The target is a replication protein from an unclassified Sporosarcina, possibly just one domain of it: MSILEKEPLQFDRALAAKIGFNESIVLQQLHALLLDSEDMEGQQWVCKSYNAWRVQFPFWSVDTIKRTIKKLEKAGYIHSKRVGQKEKWYSVNYETCTTEAITLLPVYSDEKN

The starting binder is an antibody Fv: VH: EVQLVQSGAEVKKPGESLRISCKGSGYNFAIYAIEWVRQMPGKGLEWMGDIFPYTGNTNYSPSFQGHVTISADKSISTAYLQWSSLKASDTAMYYCARDDFSQPTFLHYWGQGTLVTVSS VL: DIVMTQTPLSLPVTPGEPASISCKSSQSLDDDDDGDYELTWYLQKPGQSPQLLIYWVSKRDSGVPDRFSGSGSGTDFTLKISRVEAEDVGVYYCQNYTEDSNTFGQGTKLEIK

Computed backbone of the complex, before any changes:
Amino acid sequence: MSILEKEPLQFDRALAAKIGFNESIVLQQLHALLLDSEDMEGQQWVCKSYNAWRVQFPFWSVDTIKRTIKKLEKAGYIHSKRVGQKEKWYSVNYETCTTEAITLLPVYSDEKN
Amino acid sequence: EVQLVQSGAEVKKPGESLRISCKGSGYNFAIYAIEWVRQMPGKGLEWMGDIFPYTGNTNYSPSFQGHVTISADKSISTAYLQWSSLKASDTAMYYCARDDFSQPTFLHYWGQGTLVTVSS
Amino acid sequence: DIVMTQTPLSLPVTPGEPASISCKSSQSLDDDDDGDYELTWYLQKPGQSPQLLIYWVSKRDSGVPDRFSGSGSGTDFTLKISRVEAEDVGVYYCQNYTEDSNTFGQGTKLEIK
Repeated sequence: MSILEKEPLQFDRALAAKIGFNESIVLQQLHALLLDSEDMEGQQWVCKSYNAWRVQFPFWSVDTIKRTIKKLEKAGYIHSKRVGQKEKWYSVNYETCTTEAITLLPVYSDEKN
Repeated sequence: EVQLVQSGAEVKKPGESLRISCKGSGYNFAIYAIEWVRQMPGKGLEWMGDIFPYTGNTNYSPSFQGHVTISADKSISTAYLQWSSLKASDTAMYYCARDDFSQPTFLHYWGQGTLVTVSS
Repeated sequence: DIVMTQTPLSLPVTPGEPASISCKSSQSLDDDDDGDYELTWYLQKPGQSPQLLIYWVSKRDSGVPDRFSGSGSGTDFTLKISRVEAEDVGVYYCQNYTEDSNTFGQGTKLEIK
């Protein structure tokens, strides 16, 4: 978590052109966060409030974050589920990404193997 | 099966402290929020607040902010509701509840309730 | 912040007859979710914990008889029981639960007359 918060955000021109700039940034960052995440019901999930998303994207308002996430949900690129009043679980819908020929960039901060 | 089992009824005097508990079983306790709901005698339901044990983060209804403390101990799958100094107006039934992960906008699982009576 | 107002507060009904309970919100429940109203109905039978009946305005929980139906939009929501049975007695609550609000209506006591 803290290591990922220090890394530069990744940007892919082709993805941004396909799904929107803000949407491409959020989708790519969620993909990166899922690499060190909870397995629930056979799927990887991360939990964040909108304020926690603002730590990832301090240059956006809460309204911008909500709108971006809503677009990703409606397009089927991510799933989300509320937990308590202010938090949601998030996951990338990799099946939709594959069907639409979306390839997410490798995580910028590699694990040492 | 998902179960929420609450601690037993309490009879207390004004000014005393109290902590009641809600133990969750049959699921991964850490990744679901526990909600607390008050029902005063002859009155309706009032949401008090929640805790997400995974992060330890809490949310409180404005009516209860500063009046109760919500906490959890993941190692024993237990959430707590605590008063440092009870008032007679704290006499009520207290429920813990949990949402269904697949349907996160409602409270599907409820504890049996803990009756707290505060009288001089 | 959202106040949920139920009417009537007491509802005596003859068995076999219909019942209708109103829940009105102080603000429109239309938000960024585009028709995903966060409006839930519970029944608390005498001496029992509350139980879920209907979520998202109109979706019945598993095992809830089809004589229960929910409808509404904006600020006005309704729970209907097409034919009241003796086991339907208890107090009915509506709830709005979002990241900004978590409030119950004051309850409607349904009883057999």

The site centers on the target's stretch from Ser80 to Trp89, two strands joined by a loop at Gln85 and Lys86. Neighboring strands contribute Glu38, Met40, Trp45 and Cys47, and helices supply Lys66, Lys70 and Lys74. At the start, the heavy chain covers the hydrophobic patch around Met40, Val83 and Trp89, while acidic light-chain loops face the basic residues.

All structures here are computed, as is every verdict on whether a replacement helps, hurts or preserves binding; nothing is measured. Numbering runs sequentially along each chain. Each candidate is built on the current lead, initially the starting Fv, and compared with it.

## Candidate 1: light-chain T98E/N102R

If the binder undergoes light-chain T98E/N102R, its complex with the target is predicted to form less readily. In the lead, light-chain Thr98 hydrogen-bonds through its backbone to target Gln85, which light-chain Asn102 only grazes. The variant cannot be placed reliably, so there are no new contacts to read. Two long, charged side chains may crowd the Gln85 loop, but neither can be blamed individually. The starting Fv stays the lead.

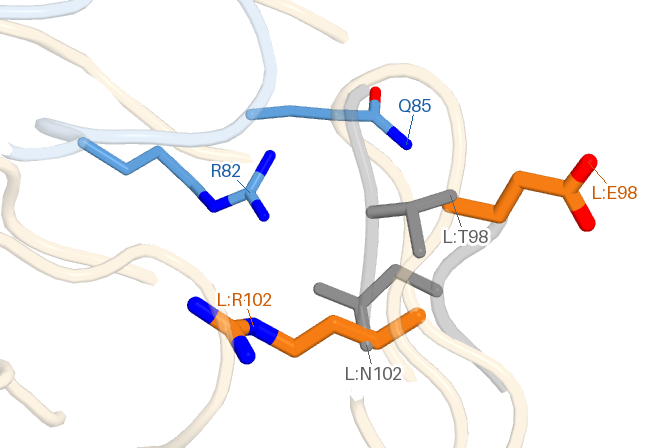
Light-chain T98E/N102R laid onto the earlier pose near Arg82 and Gln85, with old side chains gray, new ones orange and target residues blue. These views use one predicted model apiece and draw its polar contacts as dashes; only those that persist from model to model count as bonds in the text.

## Candidate 2: heavy-chain I31F

Swap in heavy-chain I31F and the binder ends up with stronger predicted binding. Ile31, in CDR-H1, rests against target Met40 and Trp89 and makes a backbone hydrogen bond to Trp89. Phe31 keeps all of that and also reaches target Glu38. The broader ring probably covers this hydrophobic patch more fully. This becomes the current lead.

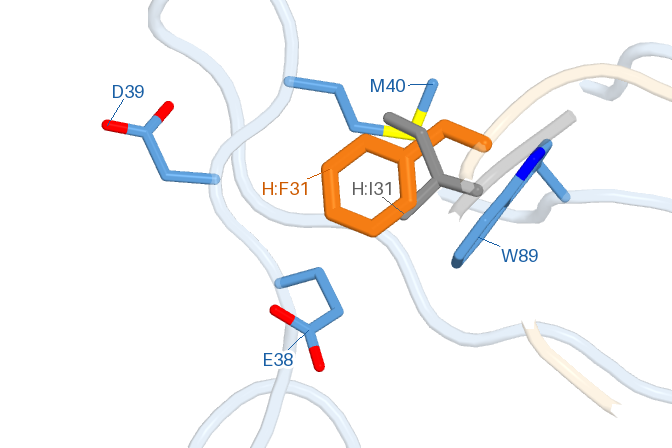
Heavy-chain I31F with target Glu38, Asp39, Met40 and Trp89.

## Candidate 3: heavy-chain D50Y/Y54A

Heavy-chain D50Y/Y54A is computed to be unfavorable for binding. In CDR-H2, Asp50 lies against target Gly84 and hydrogen-bonds to the Gln85 backbone, while Tyr54 bonds to target Glu38 and touches Trp89. The variant docks differently, with Tyr50 against target Lys74 and Ala54 brushing target Glu100. Losing both polar anchors plausibly unseats the original pose, though their shares cannot be separated. Both replacements are dropped.

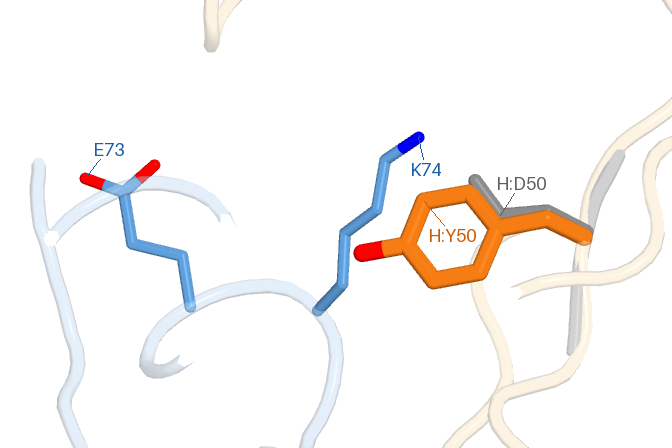
Heavy-chain D50Y near target Glu73 and Lys74, with the old binder laid onto the new pose.

## Candidate 4: heavy-chain F31D with light-chain D32L

Heavy-chain F31D plus light-chain D32L on the binder: predicted binding is far down against the current lead. No dependable pose emerges. Heavy-chain Phe31 covers target Glu38, Met40 and Trp89 in the lead, where light-chain Asp32 has no consistent partner. A carboxylate on a hydrophobic patch beside Glu38 is the likelier culprit, but the pairing leaves that unproven. The lead is unchanged.

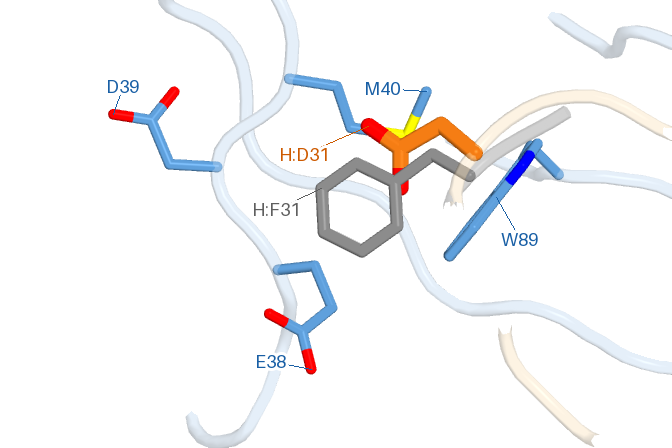
Heavy-chain F31D laid onto the earlier pose beside target Glu38, Asp39, Met40 and Trp89.

## Candidate 5: light-chain E99Q

What is modeled here is light-chain E99Q, and it appears to impair binding severely. Glu99, in CDR-L3, touches target Tyr50, forms a salt bridge with Lys66 and makes a backbone hydrogen bond to Lys86. Gln99 keeps only the Tyr50 contact. Elsewhere, heavy-chain Asn59 gains contact with target Lys86 and heavy-chain Phe101 loses target Glu41. Since glutamine is nearly the same size as glutamate, the missing charge is the probable cause. Glu99 stays.

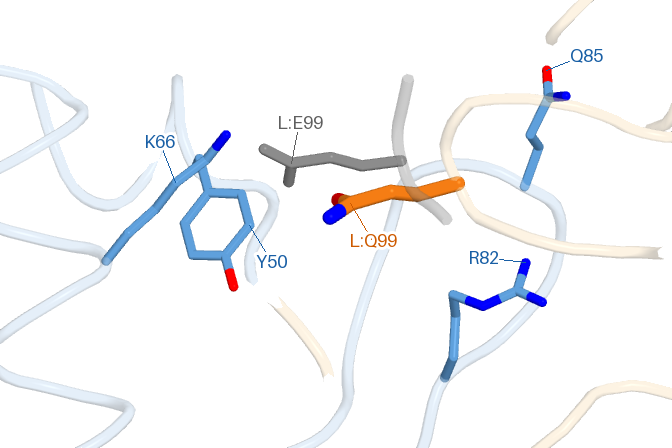
Light-chain E99Q with target Tyr50, Lys66, Arg82 and Gln85.

## Candidate 6: heavy-chain F52N

With heavy-chain F52N, the complex is expected to form more readily. Phe52, in CDR-H2, sits among target Cys47, Val83, Glu87 and Trp89. Asn52 gives up Cys47 and Trp89, keeps Val83 and hydrogen-bonds to Glu87. An amide plausibly suits that carboxylate better than a nonpolar ring does.

The surroundings shift too. Heavy-chain Phe31 trades target Glu38 for Glu41 and Trp45, heavy-chain Phe101 loses target Met40 and Glu41, and light-chain Asp34 gains a salt bridge to target Lys74. The new lead carries heavy-chain I31F/F52N.

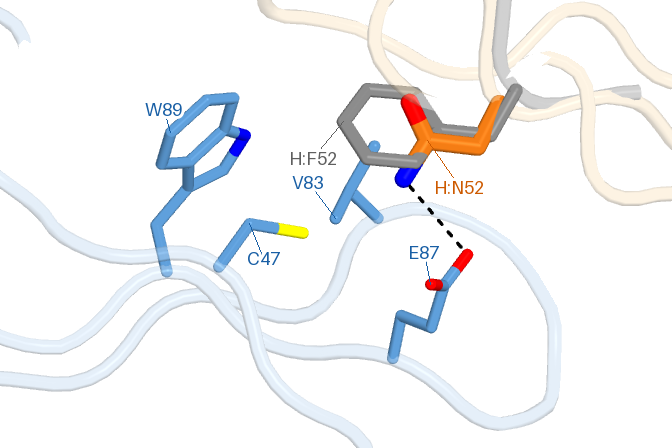
Heavy-chain F52N with target Cys47, Val83, Glu87 and Trp89.

## Candidate 7: heavy-chain A30R

Swap in heavy-chain A30R and predicted binding is about that of the current lead. Ala30 just skims target Met40 and Trp89, whereas Arg30 forms a salt bridge with target Glu38. Heavy-chain Phe31 moves back toward Glu38 and heavy-chain Phe101 picks up Met40 and Trp89, but CDR-H1 loses contacts with target Glu41 and Trp45. The gains and losses may simply cancel. Ala30 is kept.

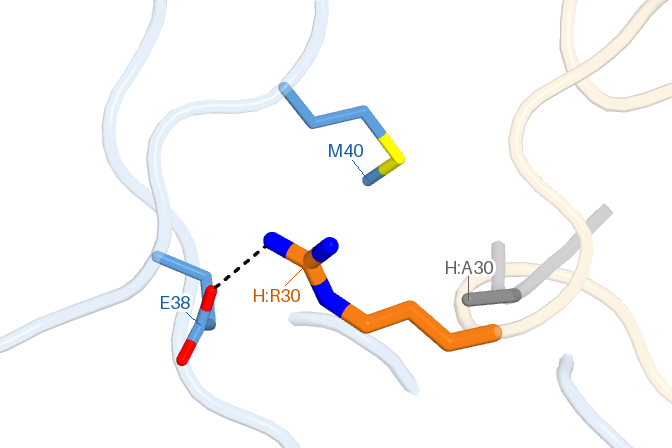
Heavy-chain A30R with target Glu38 and Met40.

## Candidate 8: light-chain D34A

Light-chain D34A is predicted to be neutral for binding. Asp34, in CDR-L1, lies against target Lys74 and forms a salt bridge with it, while Ala34 finds no lasting partner. That ion pair seems dispensable, perhaps because water competes well for it at the rim of the site. The replacement is not carried forward.

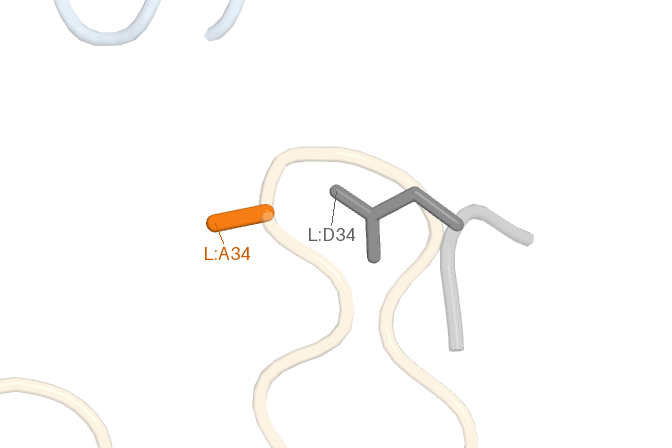
Light-chain D34A, with the old binder laid onto the new pose and no target residue near enough to draw.

## Candidate 9: light-chain Y97R

Light-chain Y97R on the binder: computed binding is flat against the current lead. Tyr97, in CDR-L3, leans on target Arg82 and Gln85. Arg97 instead makes a backbone hydrogen bond to Arg82, and heavy-chain Phe101 loses target Trp45. The ring appears replaceable, although the contacts do not really explain why a positive charge is tolerated so near Arg82. Tyr97 remains.

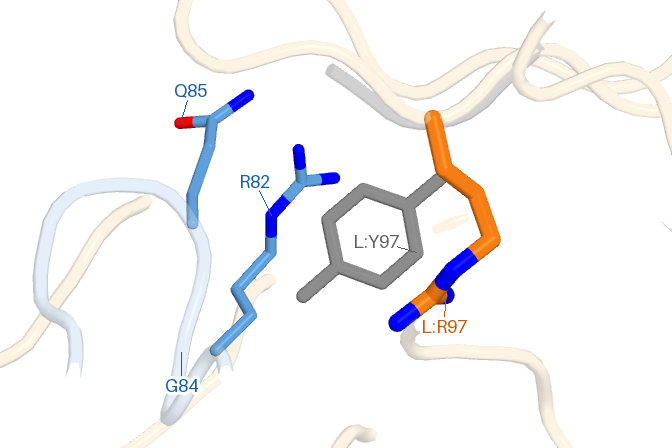
Light-chain Y97R with target Arg82, Gly84 and Gln85.

## Candidate 10: heavy-chain F31Y/D100E

The modeled change is heavy-chain F31Y/D100E, and it appears to enhance binding. Tyr31 preserves Phe31's hold on target Met40 and Trp89, including the backbone bond, and exchanges Glu41 and Trp45 for contact and a hydrogen bond with Glu38. In CDR-H3, heavy-chain Asp100 has no regular partner, and its successor Glu100 only brushes target Arg82.

Heavy-chain Asp99 gains a bond to the target Gly84 backbone, and heavy-chain Phe101 regains Met40 and Trp89. Heavy-chain Tyr32 lets go of target Glu41, as does light-chain Asp34 of Lys74. A ring with a hydroxyl is a sensible fit for a greasy patch edged by an acid, but neither replacement is tested alone. Both join the current lead.

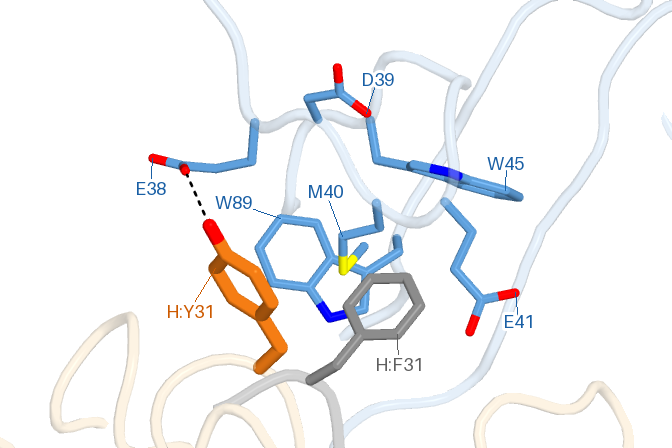
Heavy-chain F31Y with target Glu38, Met40, Glu41, Trp45 and Trp89.

## Candidate 11: heavy-chain Q103W

If the binder undergoes heavy-chain Q103W, the complex is predicted to form much less readily. Gln103, in CDR-H3, hydrogen-bonds to target Arg82, while Trp103 merely grazes target Ser80. Also lost are the backbone bond from heavy-chain Ser102 to Arg82 and the light-chain contacts from Tyr97 to target Gly84 and from Asp100 to target Lys86. A new salt bridge between light-chain Glu38 and Arg82 does not compensate. The bulky indole probably disturbs how CDR-H3 lies along the strand. Gln103 stays.

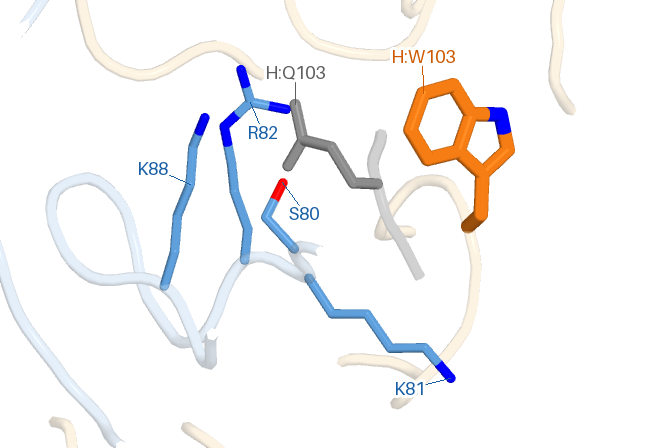
Heavy-chain Q103W with target Ser80, Lys81, Arg82 and Lys88.

## Candidate 12: light-chain N102I

Swap in light-chain N102I and you get a weaker binder, by prediction. Both side chains make only glancing contact with target Gln85, so the effect looks indirect. Heavy-chain Ser102 and Gln103 lose their existing bonds to target Arg82, and light-chain Tyr97 loses target Gly84. New bonds link heavy-chain Gln103 to the Arg82 backbone and the light-chain Ser101 backbone to Gln85. Asparagine may help shape CDR-L3, which would also fit the result with T98E/N102R. It is retained.

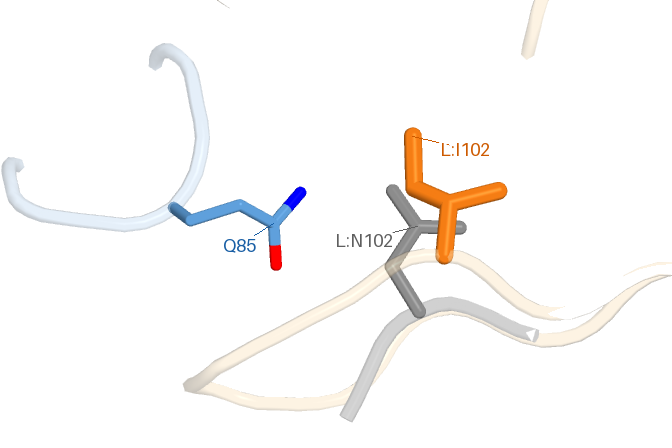
Light-chain N102I beside target Gln85.

## Candidate 13: heavy-chain N57E

Heavy-chain N57E comes out neutral for modeled binding. Asn57, in CDR-H2, touches and hydrogen-bonds to target Glu87. Glu57 keeps the contact without the bond, and light-chain Asp100 loses its salt bridge to target Lys86. One might expect two adjacent acids to cost something, but heavy-chain Asn52 and Thr55 may satisfy Glu87 well enough. The lead keeps Asn57.

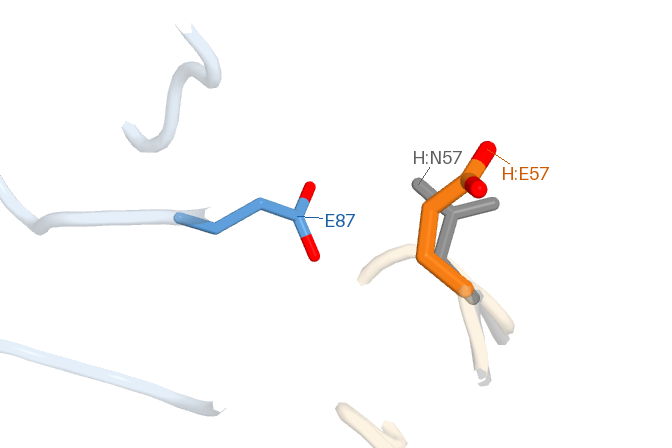
Heavy-chain N57E beside target Glu87.

## Candidate 14: light-chain D100Y

Light-chain D100Y on the binder: predicted binding holds level with the current lead. In CDR-L3, Asp100's salt bridge to target Lys86 gives way to a hydrogen bond from Tyr100 to target Lys66. The exchange may be about even, or neither contact may matter much. Asp100 is left in place.

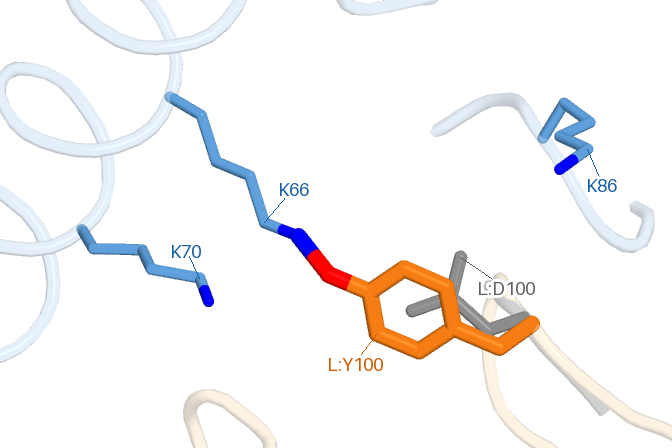
Light-chain D100Y with target Lys66, Lys70 and Lys86.

## Candidate 15: heavy-chain T55S

What is modeled in this case is heavy-chain T55S, and it appears to leave binding unaffected. Thr55, in CDR-H2, rests against target Glu87 and hydrogen-bonds to it. Ser55 keeps the bond and loses the packing, suggesting that threonine's methyl group adds little. The lead does not change.

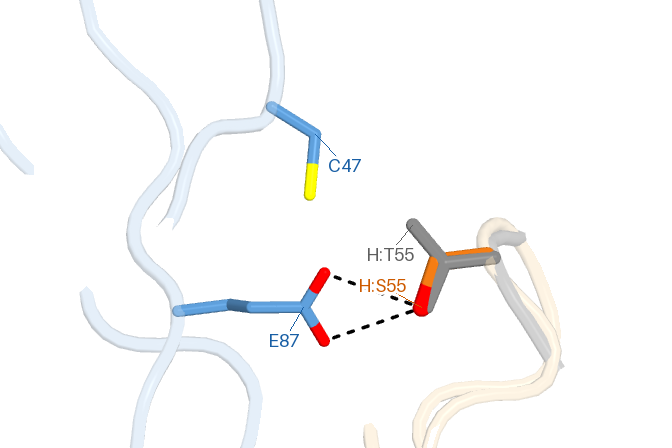
Heavy-chain T55S with target Cys47 and Glu87.

## Candidate 16: heavy-chain Y31L/S102D

With heavy-chain Y31L/S102D, the complex is expected to form less readily. Leu31 retains Tyr31's contacts with target Met40 and Trp89 but no longer engages Glu38. Asp102 loses Ser102's backbone-to-backbone bond with target Arg82 and only skims that residue, while heavy-chain Gln103 also loses its Arg82 bond. Either change could account for the drop, and neither is kept.

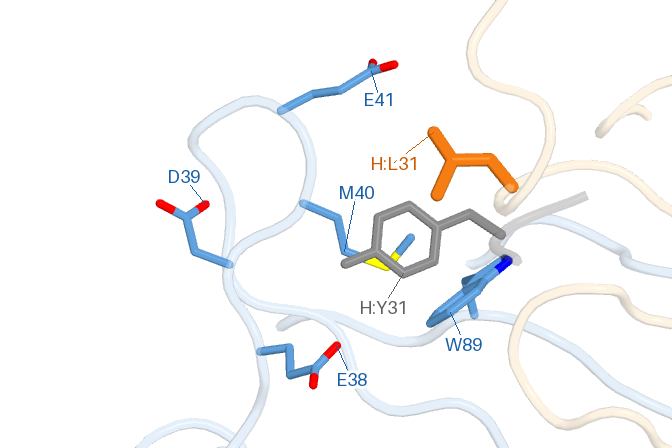
Heavy-chain Y31L with target Glu38, Asp39, Met40, Glu41 and Trp89.

## The resulting design

The best design overall is candidate 10, which differs from the start by heavy-chain I31Y/F52N/D100E. Its interface is modeled with confidence, and it is predicted to bind far better than the starting Fv.

Its sequence is: VH: EVQLVQSGAEVKKPGESLRISCKGSGYNFAYYAIEWVRQMPGKGLEWMGDINPYTGNTNYSPSFQGHVTISADKSISTAYLQWSSLKASDTAMYYCARDEFSQPTFLHYWGQGTLVTVSS VL: DIVMTQTPLSLPVTPGEPASISCKSSQSLDDDDDGDYELTWYLQKPGQSPQLLIYWVSKRDSGVPDRFSGSGSGTDFTLKISRVEAEDVGVYYCQNYTEDSNTFGQGTKLEIK

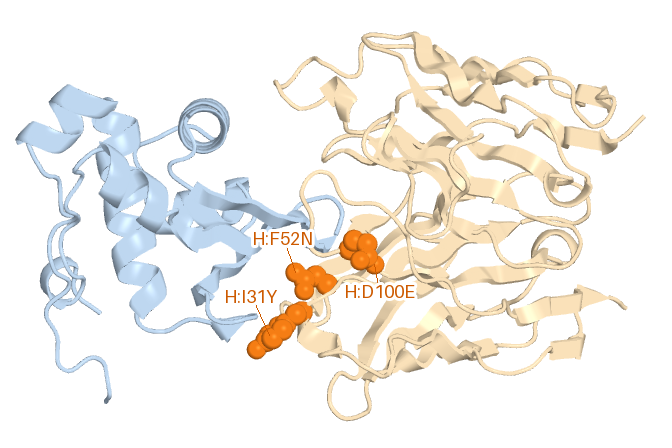
The final complex, with the target pale blue, the binder pale orange and side chains that differ from the start as orange spheres.

## What this target wants

The predictions favor an aromatic residue at heavy-chain 31, over target Met40 and Trp89. Phenylalanine improves on isoleucine, and tyrosine, adopted alongside heavy-chain D100E, adds a bond to target Glu38. Heavy-chain Phe101 shares that patch but is never varied. At heavy-chain 52, a small hydrogen-bond donor facing target Glu87 does better than phenylalanine.

They also favor keeping light-chain Glu99 opposite target Lys66, heavy-chain Gln103 against target Arg82, and asparagine at light-chain 102. Heavy-chain Asp50, Tyr54 and Ser102 look worth preserving too, although that evidence comes from paired replacements.

Heavy-chain 30, 55 and 57 and light-chain 34, 97 and 100 each tolerate the one replacement tried, so a salt bridge gained or lost does not by itself settle the outcome. The computed results argue most strongly against neutralizing light-chain Glu99, putting a bulky ring at heavy-chain 103 and, less certainly, placing an acid at heavy-chain 31.